The target was dynein light chain from Meloidogyne graminicola.

Target sequence: MTTKMIGNKKITILNSDMSKEMETEAIDCAFLAVIKHTNKLEIANYIQDKFDNKYGKYWCCIVGPPTFASTVRYKPNHHICFNLDQLCILLYKTH

Starting antibody Fv, with its heavy chain (HC) and light chain (LC) each numbered sequentially: VH: EVQLVQSGAEVKKPGSSVKVSCKASGGTFDIYQISWVRQAPGQGLEWMGGIIPVVNLANYAQKFQGRVTITADESTSTAYMELSSLRSEDTAVYYCARRELDIGGGVIWGQGTLVTVSS VL: NFMLTQPHSVSESPGKTVTISCTRSSGSISGNYVYWYQQRPGSAPTTVIYRGNKRPSGVPDRFSGSIDSSSNSASLTISGLKTEDEADYYCQSREGIFSPWVFGGGTKLTVL

Modelled complex:
Amino acid sequence: MTTKMIGNKKITILNSDMSKEMETEAIDCAFLAVIKHTNKLEIANYIQDKFDNKYGKYWCCIVGPPTFASTVRYKPNHHICFNLDQLCILLYKTH
Amino acid sequence: EVQLVQSGAEVKKPGSSVKVSCKASGGTFDIYQISWVRQAPGQGLEWMGGIIPVVNLANYAQKFQGRVTITADESTSTAYMELSSLRSEDTAVYYCARRELDIGGGVIWGQGTLVTVSS
Amino acid sequence: NFMLTQPHSVSESPGKTVTISCTRSSGSISGNYVYWYQQRPGSAPTTVIYRGNKRPSGVPDRFSGSIDSSSNSASLTISGLKTEDEADYYCQSREGIFSPWVFGGGTKLTVL
């Protein structure tokens, strides 16, 4: 579990098997999503669409409050779960 | 097409401050960053800091922390960089540079502003 | 955090090909955050490559960029060299969109 600040926003990586490059892109993409959207579904769609376009389909993105748990099957090295302030974001590639 | 136009050259005395403006004309409505980069005579490019105006998020290079303030006025599409406690080694050309943060093109540069610090 | 190292100078004849390297000292280089700038004497920089390998409108296709993960480096390649390509070239990168910009030291290209 890794905690850091970027600007005035708190980032906490809860679980990740991504490369550092992909991890950084996920975090950056989430920042852009919350700047552009306040609706959680729109935030999730933004992130999913960016990752589908860059890394190929099919990605899933779940955005919620920081108290959810999950178990998903995912392609190795293509999974991250992190908090961005009051949001928990799960992003993974299905295959 | 976006163009960045900077304020004119300045001659300053040591210990004073300078405020350089960078106005965008044309261009897009999306999320962007304005960075400030300086170049001393015969030297390379040195990042000073930047701002994302829509969220008023500024960050600074450690070297300039405490001496530089970067602001933006979205209503006039203008960013500002203020450098205080000027010294002779602050003599440089100061550039603004803009990058769209979503999908976008490359970085667009202003024409540069020469700031000369001399007694 | 990290440094970007470029050769101080390179030279090559008109019509030939030159490659300018940009090596990242620590952490993995990411094409999404690699940019190349051209600066002619007395002029502001202009962008010739963004996001590792993409060209802005108006930049000739003889300019190309690439990433080599094994050497942790980026490269700018200029084919069919012309005398107007004589300039300083800077690479630039960062950890993410909110991180400080890091510039390489610059490379002076001479076209002989």

All structures and effects on binding described here were predicted by a computer model, and none was measured in a lab.

## Design 1: HC I103T, LC S30Y and LC I97N

Together, HC I103T, LC S30Y and LC I97N were expected to make little difference, so the starting design stayed. LC Y30 still rested against target E21 but lacked the serine's hydrogen bond. LC N97 kept a backbone hydrogen bond to target D28 and let go of target L32, which LC F98 picked up, perhaps in compensation. HC position 103 had no stable target contact either way.

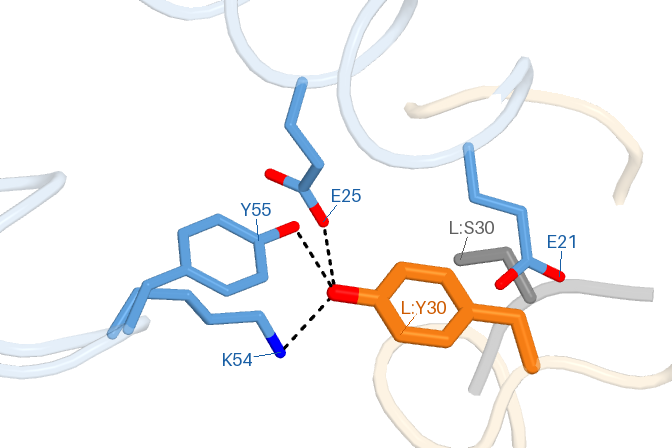
LC S30Y near target E21, E25, K54 and Y55, with the old side chain in gray, the new one in orange and target residues in blue. Dashes in these pictures mark polar contacts in a single prediction; only those that persist from model to model count as bonds in the text.

## Design 2: HC L101Y and LC F98Y

The pair HC L101Y and LC F98Y was expected to hurt binding badly. HC L101 had leaned on target L32, and LC F98 on target I6 and F31. The mutant could not be placed reliably on the target. These greasy surfaces may not welcome extra bulk and polar hydroxyls, though neither tyrosine was tested alone.

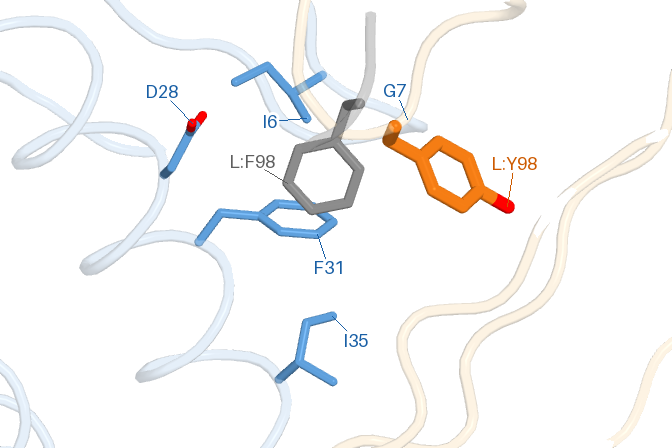
LC F98Y with target I6, G7, D28, F31 and I35.

## Design 3: HC I31E and LC G96K

HC I31E with LC G96K was also expected to hurt severely. HC I31 had lain against target I35 and K36, while LC G96 only grazed target T24 and D28. Although each new charge had an opposite charge nearby, no convincing complex emerged. Losing hydrophobic contact, or crowding the space left by glycine, may have outweighed any attraction.

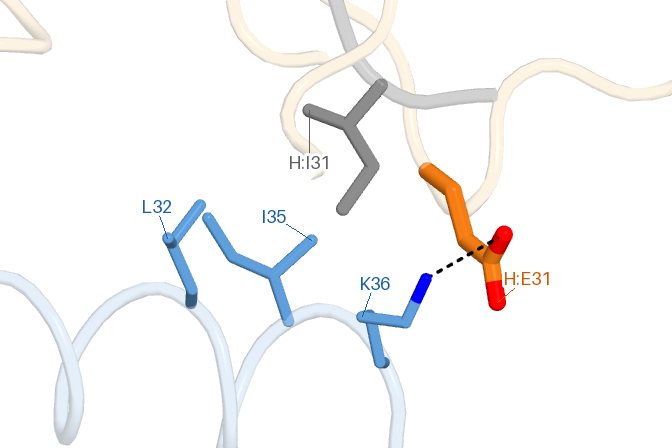
HC I31E beside target L32, I35 and K36.

## Design 4: HC Q33L

On its own, HC Q33L was expected to help, and this became the best design so far. Neither glutamine nor leucine at this CDR-H1 position touched the target consistently. However, HC I52 now met target F31, and HC L57 reached target N8 and F31, while LC F98 lost target I6. The benefit therefore seemed indirect, perhaps from leucine settling the neighboring CDR-H2 loop against the aromatic ring of target F31.

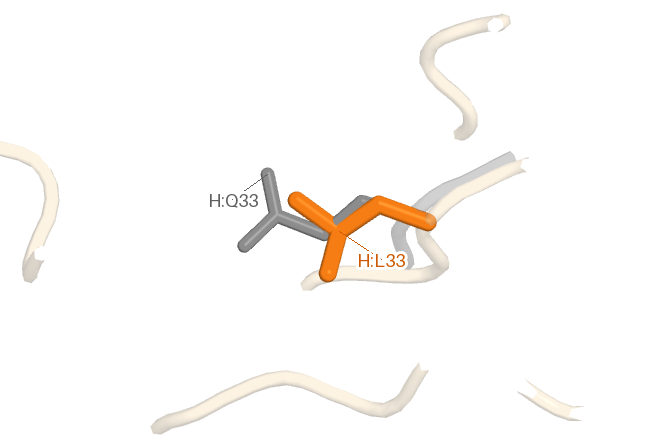
HC Q33L, with no target residue near enough to be drawn.

## Design 5: HC L57H and LC S30T

Adding HC L57H and LC S30T was expected to hurt. In CDR-H2, histidine retained leucine's contact with target G7 but not with N8 or F31. LC T30 only brushed target E21, where serine had packed, and HC D102 lost its backbone hydrogen bond to target K50. The interface thinned in several places, so neither mutation could be singled out.

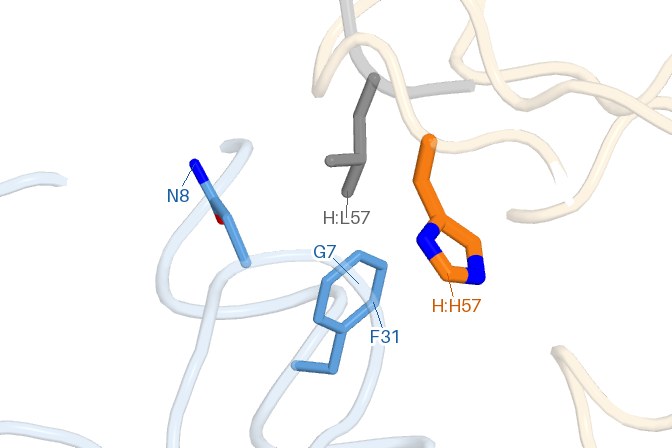
HC L57H alongside target G7, N8 and F31.

## Design 6: HC I103Y, HC G105T and HC G106E

The CDR-H3 mutations HC I103Y, G105T and G106E were expected to hurt as a set. None of these positions had held a steady target contact, and only HC Y103 gained any, packing against and hydrogen bonding to target E25. Meanwhile, the backbone hydrogen bond between HC D102 and target K50 disappeared. Replacing flexible glycines may have altered the loop at a cost the new contact could not repay.

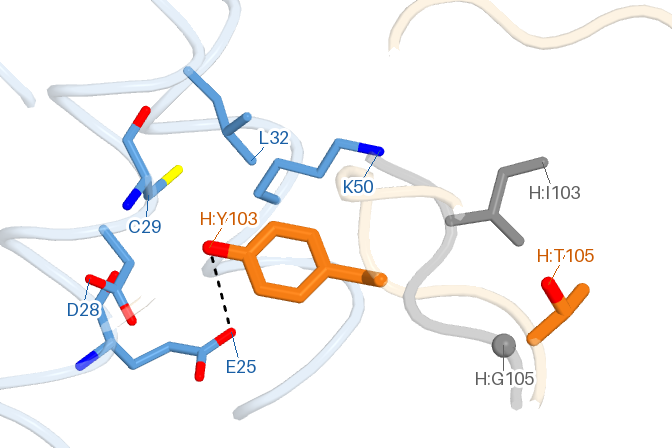
HC I103Y and G105T near target E25, D28, L32 and K50, with the old binder overlaid on the new pose.

## Design 7: HC L57S and LC Y33R

Combining HC L57S with LC Y33R was expected to help, and both joined HC Q33L in the best design so far. LC Y33 had touched target T24 and hydrogen bonded to target D28. Arginine instead formed a salt bridge with target E25 and a hydrogen bond to the backbone of target E21, a plausible match for this acidic helix despite the nearby positive charge of target K54.

The smaller HC S57 kept target G7 but gave up N8 and F31. Elsewhere, HC V54 reached target I35, and LC F98 regained target I6.

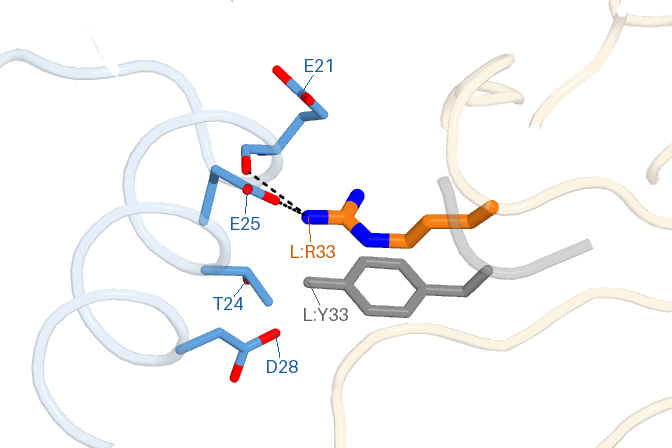
LC Y33R with target E21, T24, E25 and D28.

## Design 8: HC S57L

The reversal HC S57L was expected to leave binding about the same, so serine stayed. Leucine traded target G7 for N8 and F31, and HC V54 lost target I35. Since either residue served about equally well here, the gain in design 7 most likely came from LC Y33R.

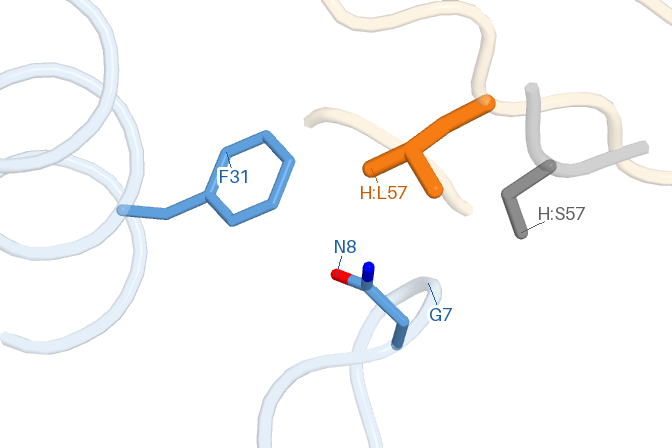
HC S57L next to target G7, N8 and F31.

## Design 9: HC V55I, HC D102E and LC I97R

HC V55I, HC D102E and LC I97R were expected to hurt greatly. HC V55 had nestled against target N8, F31 and I35, and LC I97 against target D28, F31 and L32. HC D102 had formed salt bridges with target K36 and K50 and a hydrogen bond to target Y46. Glutamate preserves that charge but reaches farther, which might spoil the geometry. With three mutations and no dependable model of the complex, the cause remained open.

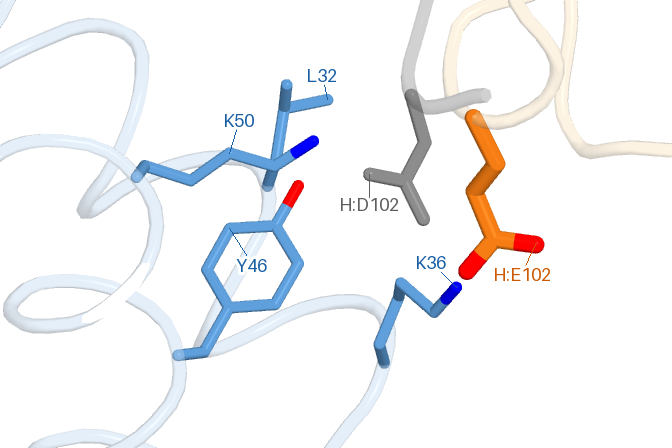
HC D102E among target L32, K36, Y46 and K50, with the variant overlaid on the earlier design's pose.

## Design 10: HC D102F, LC G96A and LC I97A

Introducing HC D102F, LC G96A and LC I97A was likewise expected to hurt a great deal, and the binder's placement was again uncertain. Phenylalanine removed the charge facing target K36 and K50, LC A96 added a methyl group near target T24 and D28, and LC A97 shortened the side chain covering target F31 and L32. Any of these could have contributed.

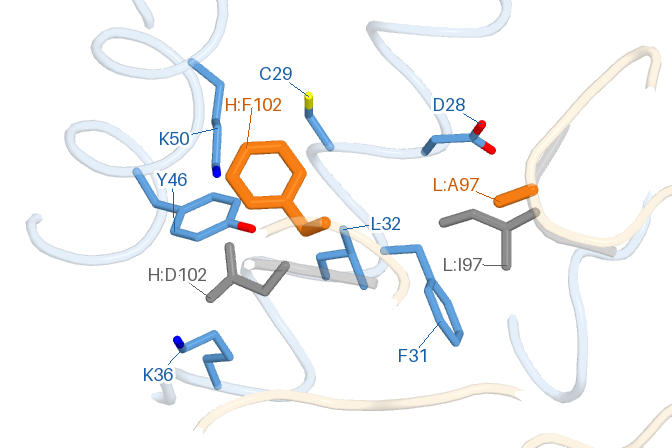
HC D102F and LC I97A near target D28, F31, L32, K36, Y46 and K50, superimposed on the earlier design's pose.

## Design 11: LC I97R

Even alone, LC I97R was expected to hurt severely. This CDR-L3 arginine kept isoleucine's contacts with target D28 and L32 and added a salt bridge to target E25, but it lost target F31. The binder shifted, separating HC S57 from target G7 and breaking the hydrogen bond from LC N32 to target K54. A long, charged side chain apparently disturbed the overall fit more than its salt bridge was worth.

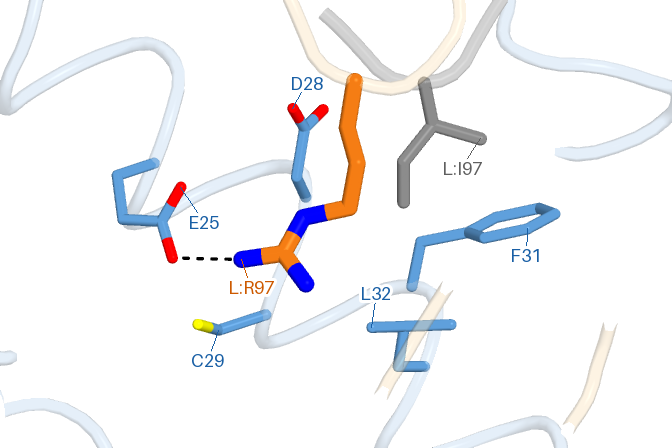
LC I97R with target E25, D28, F31 and L32.

## Design 12: LC N32P

LC N32P was expected neither to help nor to hurt, and was not kept. The CDR-L1 asparagine had hydrogen bonded to target E25 and K54, whereas proline merely skimmed K54. Those bonds seemed to add little, as often happens when water can satisfy the same polar groups.

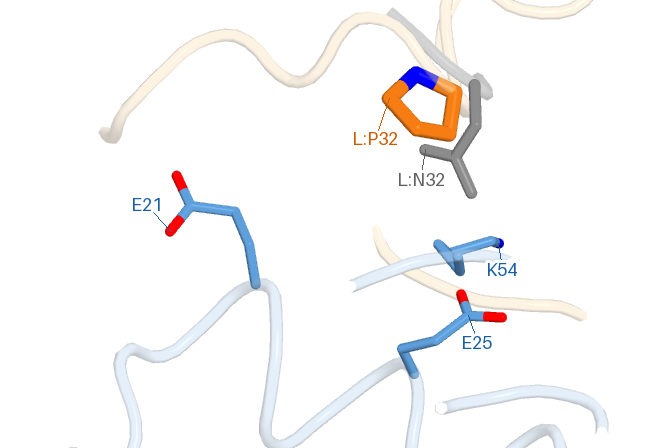
LC N32P beside target E21, E25 and K54.

## Design 13: LC N32V and LC E95R

Pairing LC N32V with LC E95R was expected to hurt. Valine stayed against target K54 without asparagine's hydrogen bonds, LC position 95 hardly reached target T24 before or after, and LC R33 gained packing with target E21. Proline had shed the same bonds harmlessly, so the contacts did not explain the decline. The charge reversal or valine's branched shape may have mattered.

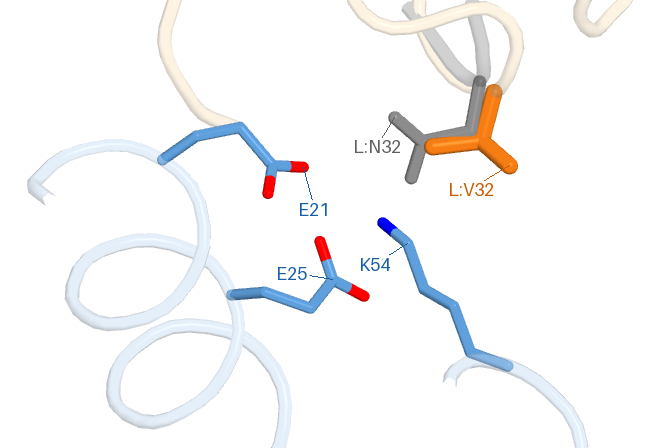
LC N32V near target E21, E25 and K54.

## Design 14: HC D102M and LC E95Y

HC D102M plus LC E95Y was expected to hurt substantially. Methionine lay against target L32, K36 and Y46 but made none of aspartate's salt bridges or hydrogen bonds. LC Y95, like the glutamate before it, only grazed target T24. Elsewhere, LC R33 gained a salt bridge to target D28, and HC I31 lost target L32. The missing polar network of HC D102 was the likeliest cause, although that mutation was not isolated.

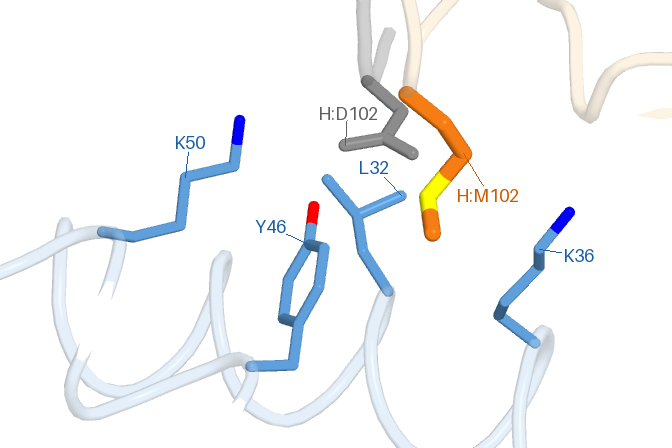
HC D102M among target L32, K36, Y46 and K50.

## Design 15: HC R99E, LC N32R and LC R33Y

The trio HC R99E, LC N32R and LC R33Y was expected to help, replacing design 7 as the best design so far. LC R32 rested on target E21, giving up asparagine's hydrogen bonds to target E25 and K54. The restored LC Y33 hydrogen bonded to target D28 in place of arginine's links to target E21 and E25.

CDR-L1 thus kept a positive charge near the acidic helix while recovering its tyrosine, which may have been useful. HC position 99 had no stable target contact in either form but could have influenced CDR-H3, so the credit belonged to the set.

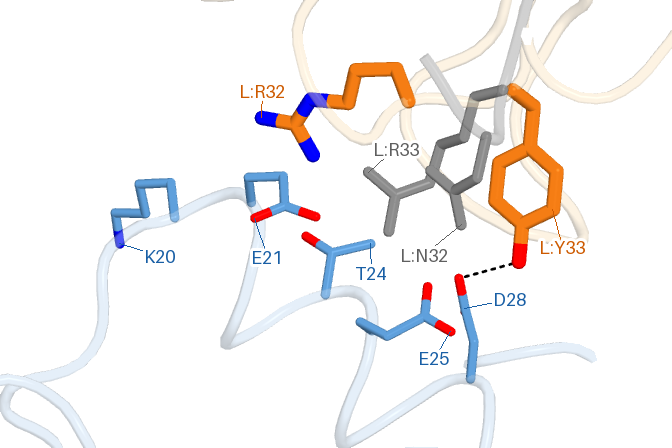
LC N32R and R33Y with target K20, E21, T24, E25 and D28, the old binder overlaid on the new pose.

## Design 16: LC I97H

The single mutation LC I97H was expected to hurt. Histidine held on to target D28 but lost isoleucine's packing against target F31 and L32. LC F98 moved onto target D28 and F31, and LC Y33 lost its hydrogen bond to D28. A more polar ring probably suited this patch less well. Asparagine had been tolerated in design 1, but there it came with other mutations and LC F98 covered target L32.

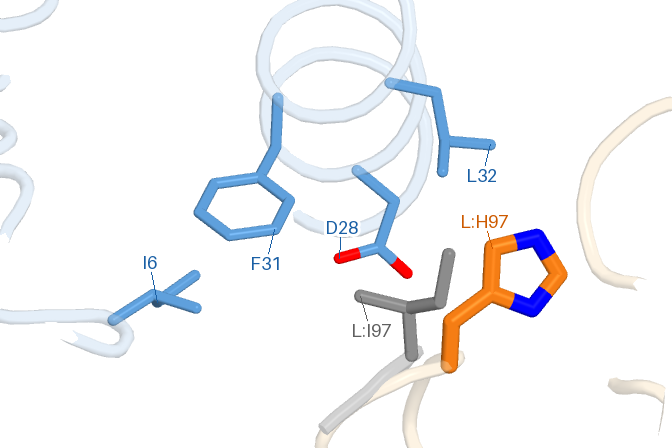
LC I97H next to target I6, D28, F31 and L32.

## Design 17: HC V55T and LC G96D

Together, HC V55T and LC G96D were expected to hurt badly. Threonine, similar to valine in shape but more polar, kept target I35 and lost F31. Where glycine had scarcely met the target, LC D96 touched target I6 and sat close to target D28, probably repelling it. Packing also vanished between HC V54 and target I35, HC S57 and target G7, and HC D102 and target K36. Either mutation could have driven the loss.

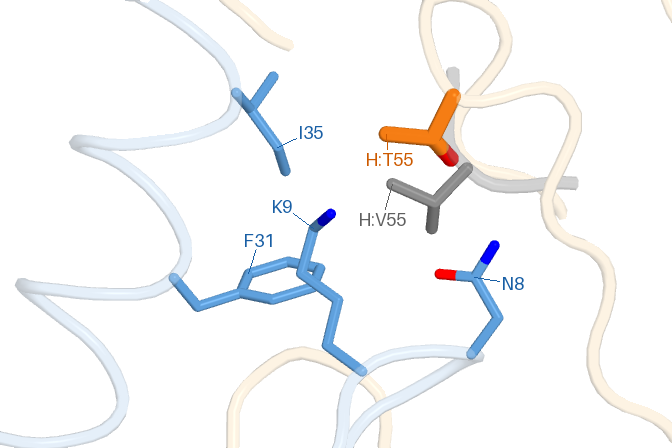
HC V55T with target N8, K9, F31 and I35.

## What this target wants from a binder

Design 15 was the best overall, with a confidently modelled interface and far better predicted binding than the start. It carried HC Q33L, HC L57S, HC R99E and LC N32R.

Final sequence: VH: EVQLVQSGAEVKKPGSSVKVSCKASGGTFDIYLISWVRQAPGQGLEWMGGIIPVVNSANYAQKFQGRVTITADESTSTAYMELSSLRSEDTAVYYCAREELDIGGGVIWGQGTLVTVSS VL: NFMLTQPHSVSESPGKTVTISCTRSSGSISGRYVYWYQQRPGSAPTTVIYRGNKRPSGVPDRFSGSIDSSSNSASLTISGLKTEDEADYYCQSREGIFSPWVFGGGTKLTVL

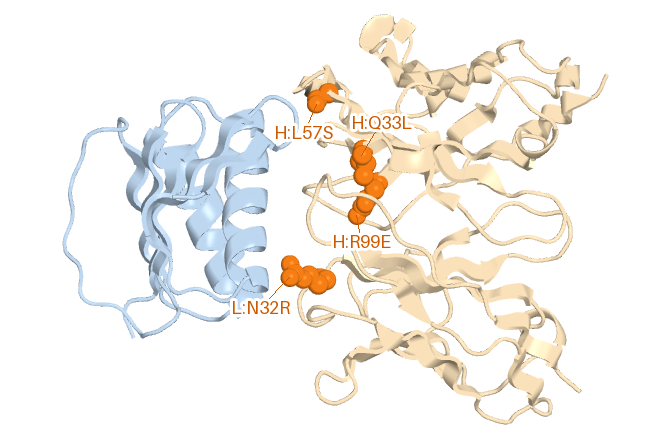
The whole final complex, with the target in pale blue, the binder in pale orange and side chains that differ from the start as orange spheres.

The predictions favored hydrophobic cover over the target's helical F31, L32 and I35, supplied by HC I31, I52, V54 and V55 and by LC I97. Beside that patch, they favored aspartate at HC 102, facing target K36, Y46 and K50. Along the acidic stretch of target E21, E25 and D28, they preferred an arginine in CDR-L1, with LC R32 next to Y33 in the best combination. Leucine at HC 33 was expected to help without steady target contact, while HC 57 accepted serine or leucine.

The clearest things to avoid were arginine and, less severely, histidine at LC 97. Designs also fared poorly when they replaced HC D102 or LC G96, made HC I31 or V55 polar, or put tyrosines at HC 101 and LC 98, although that evidence came only from combined mutations. Overall, the predictions favored preserving the fit over the hydrophobic patch ahead of gaining an extra salt bridge or hydrogen bond.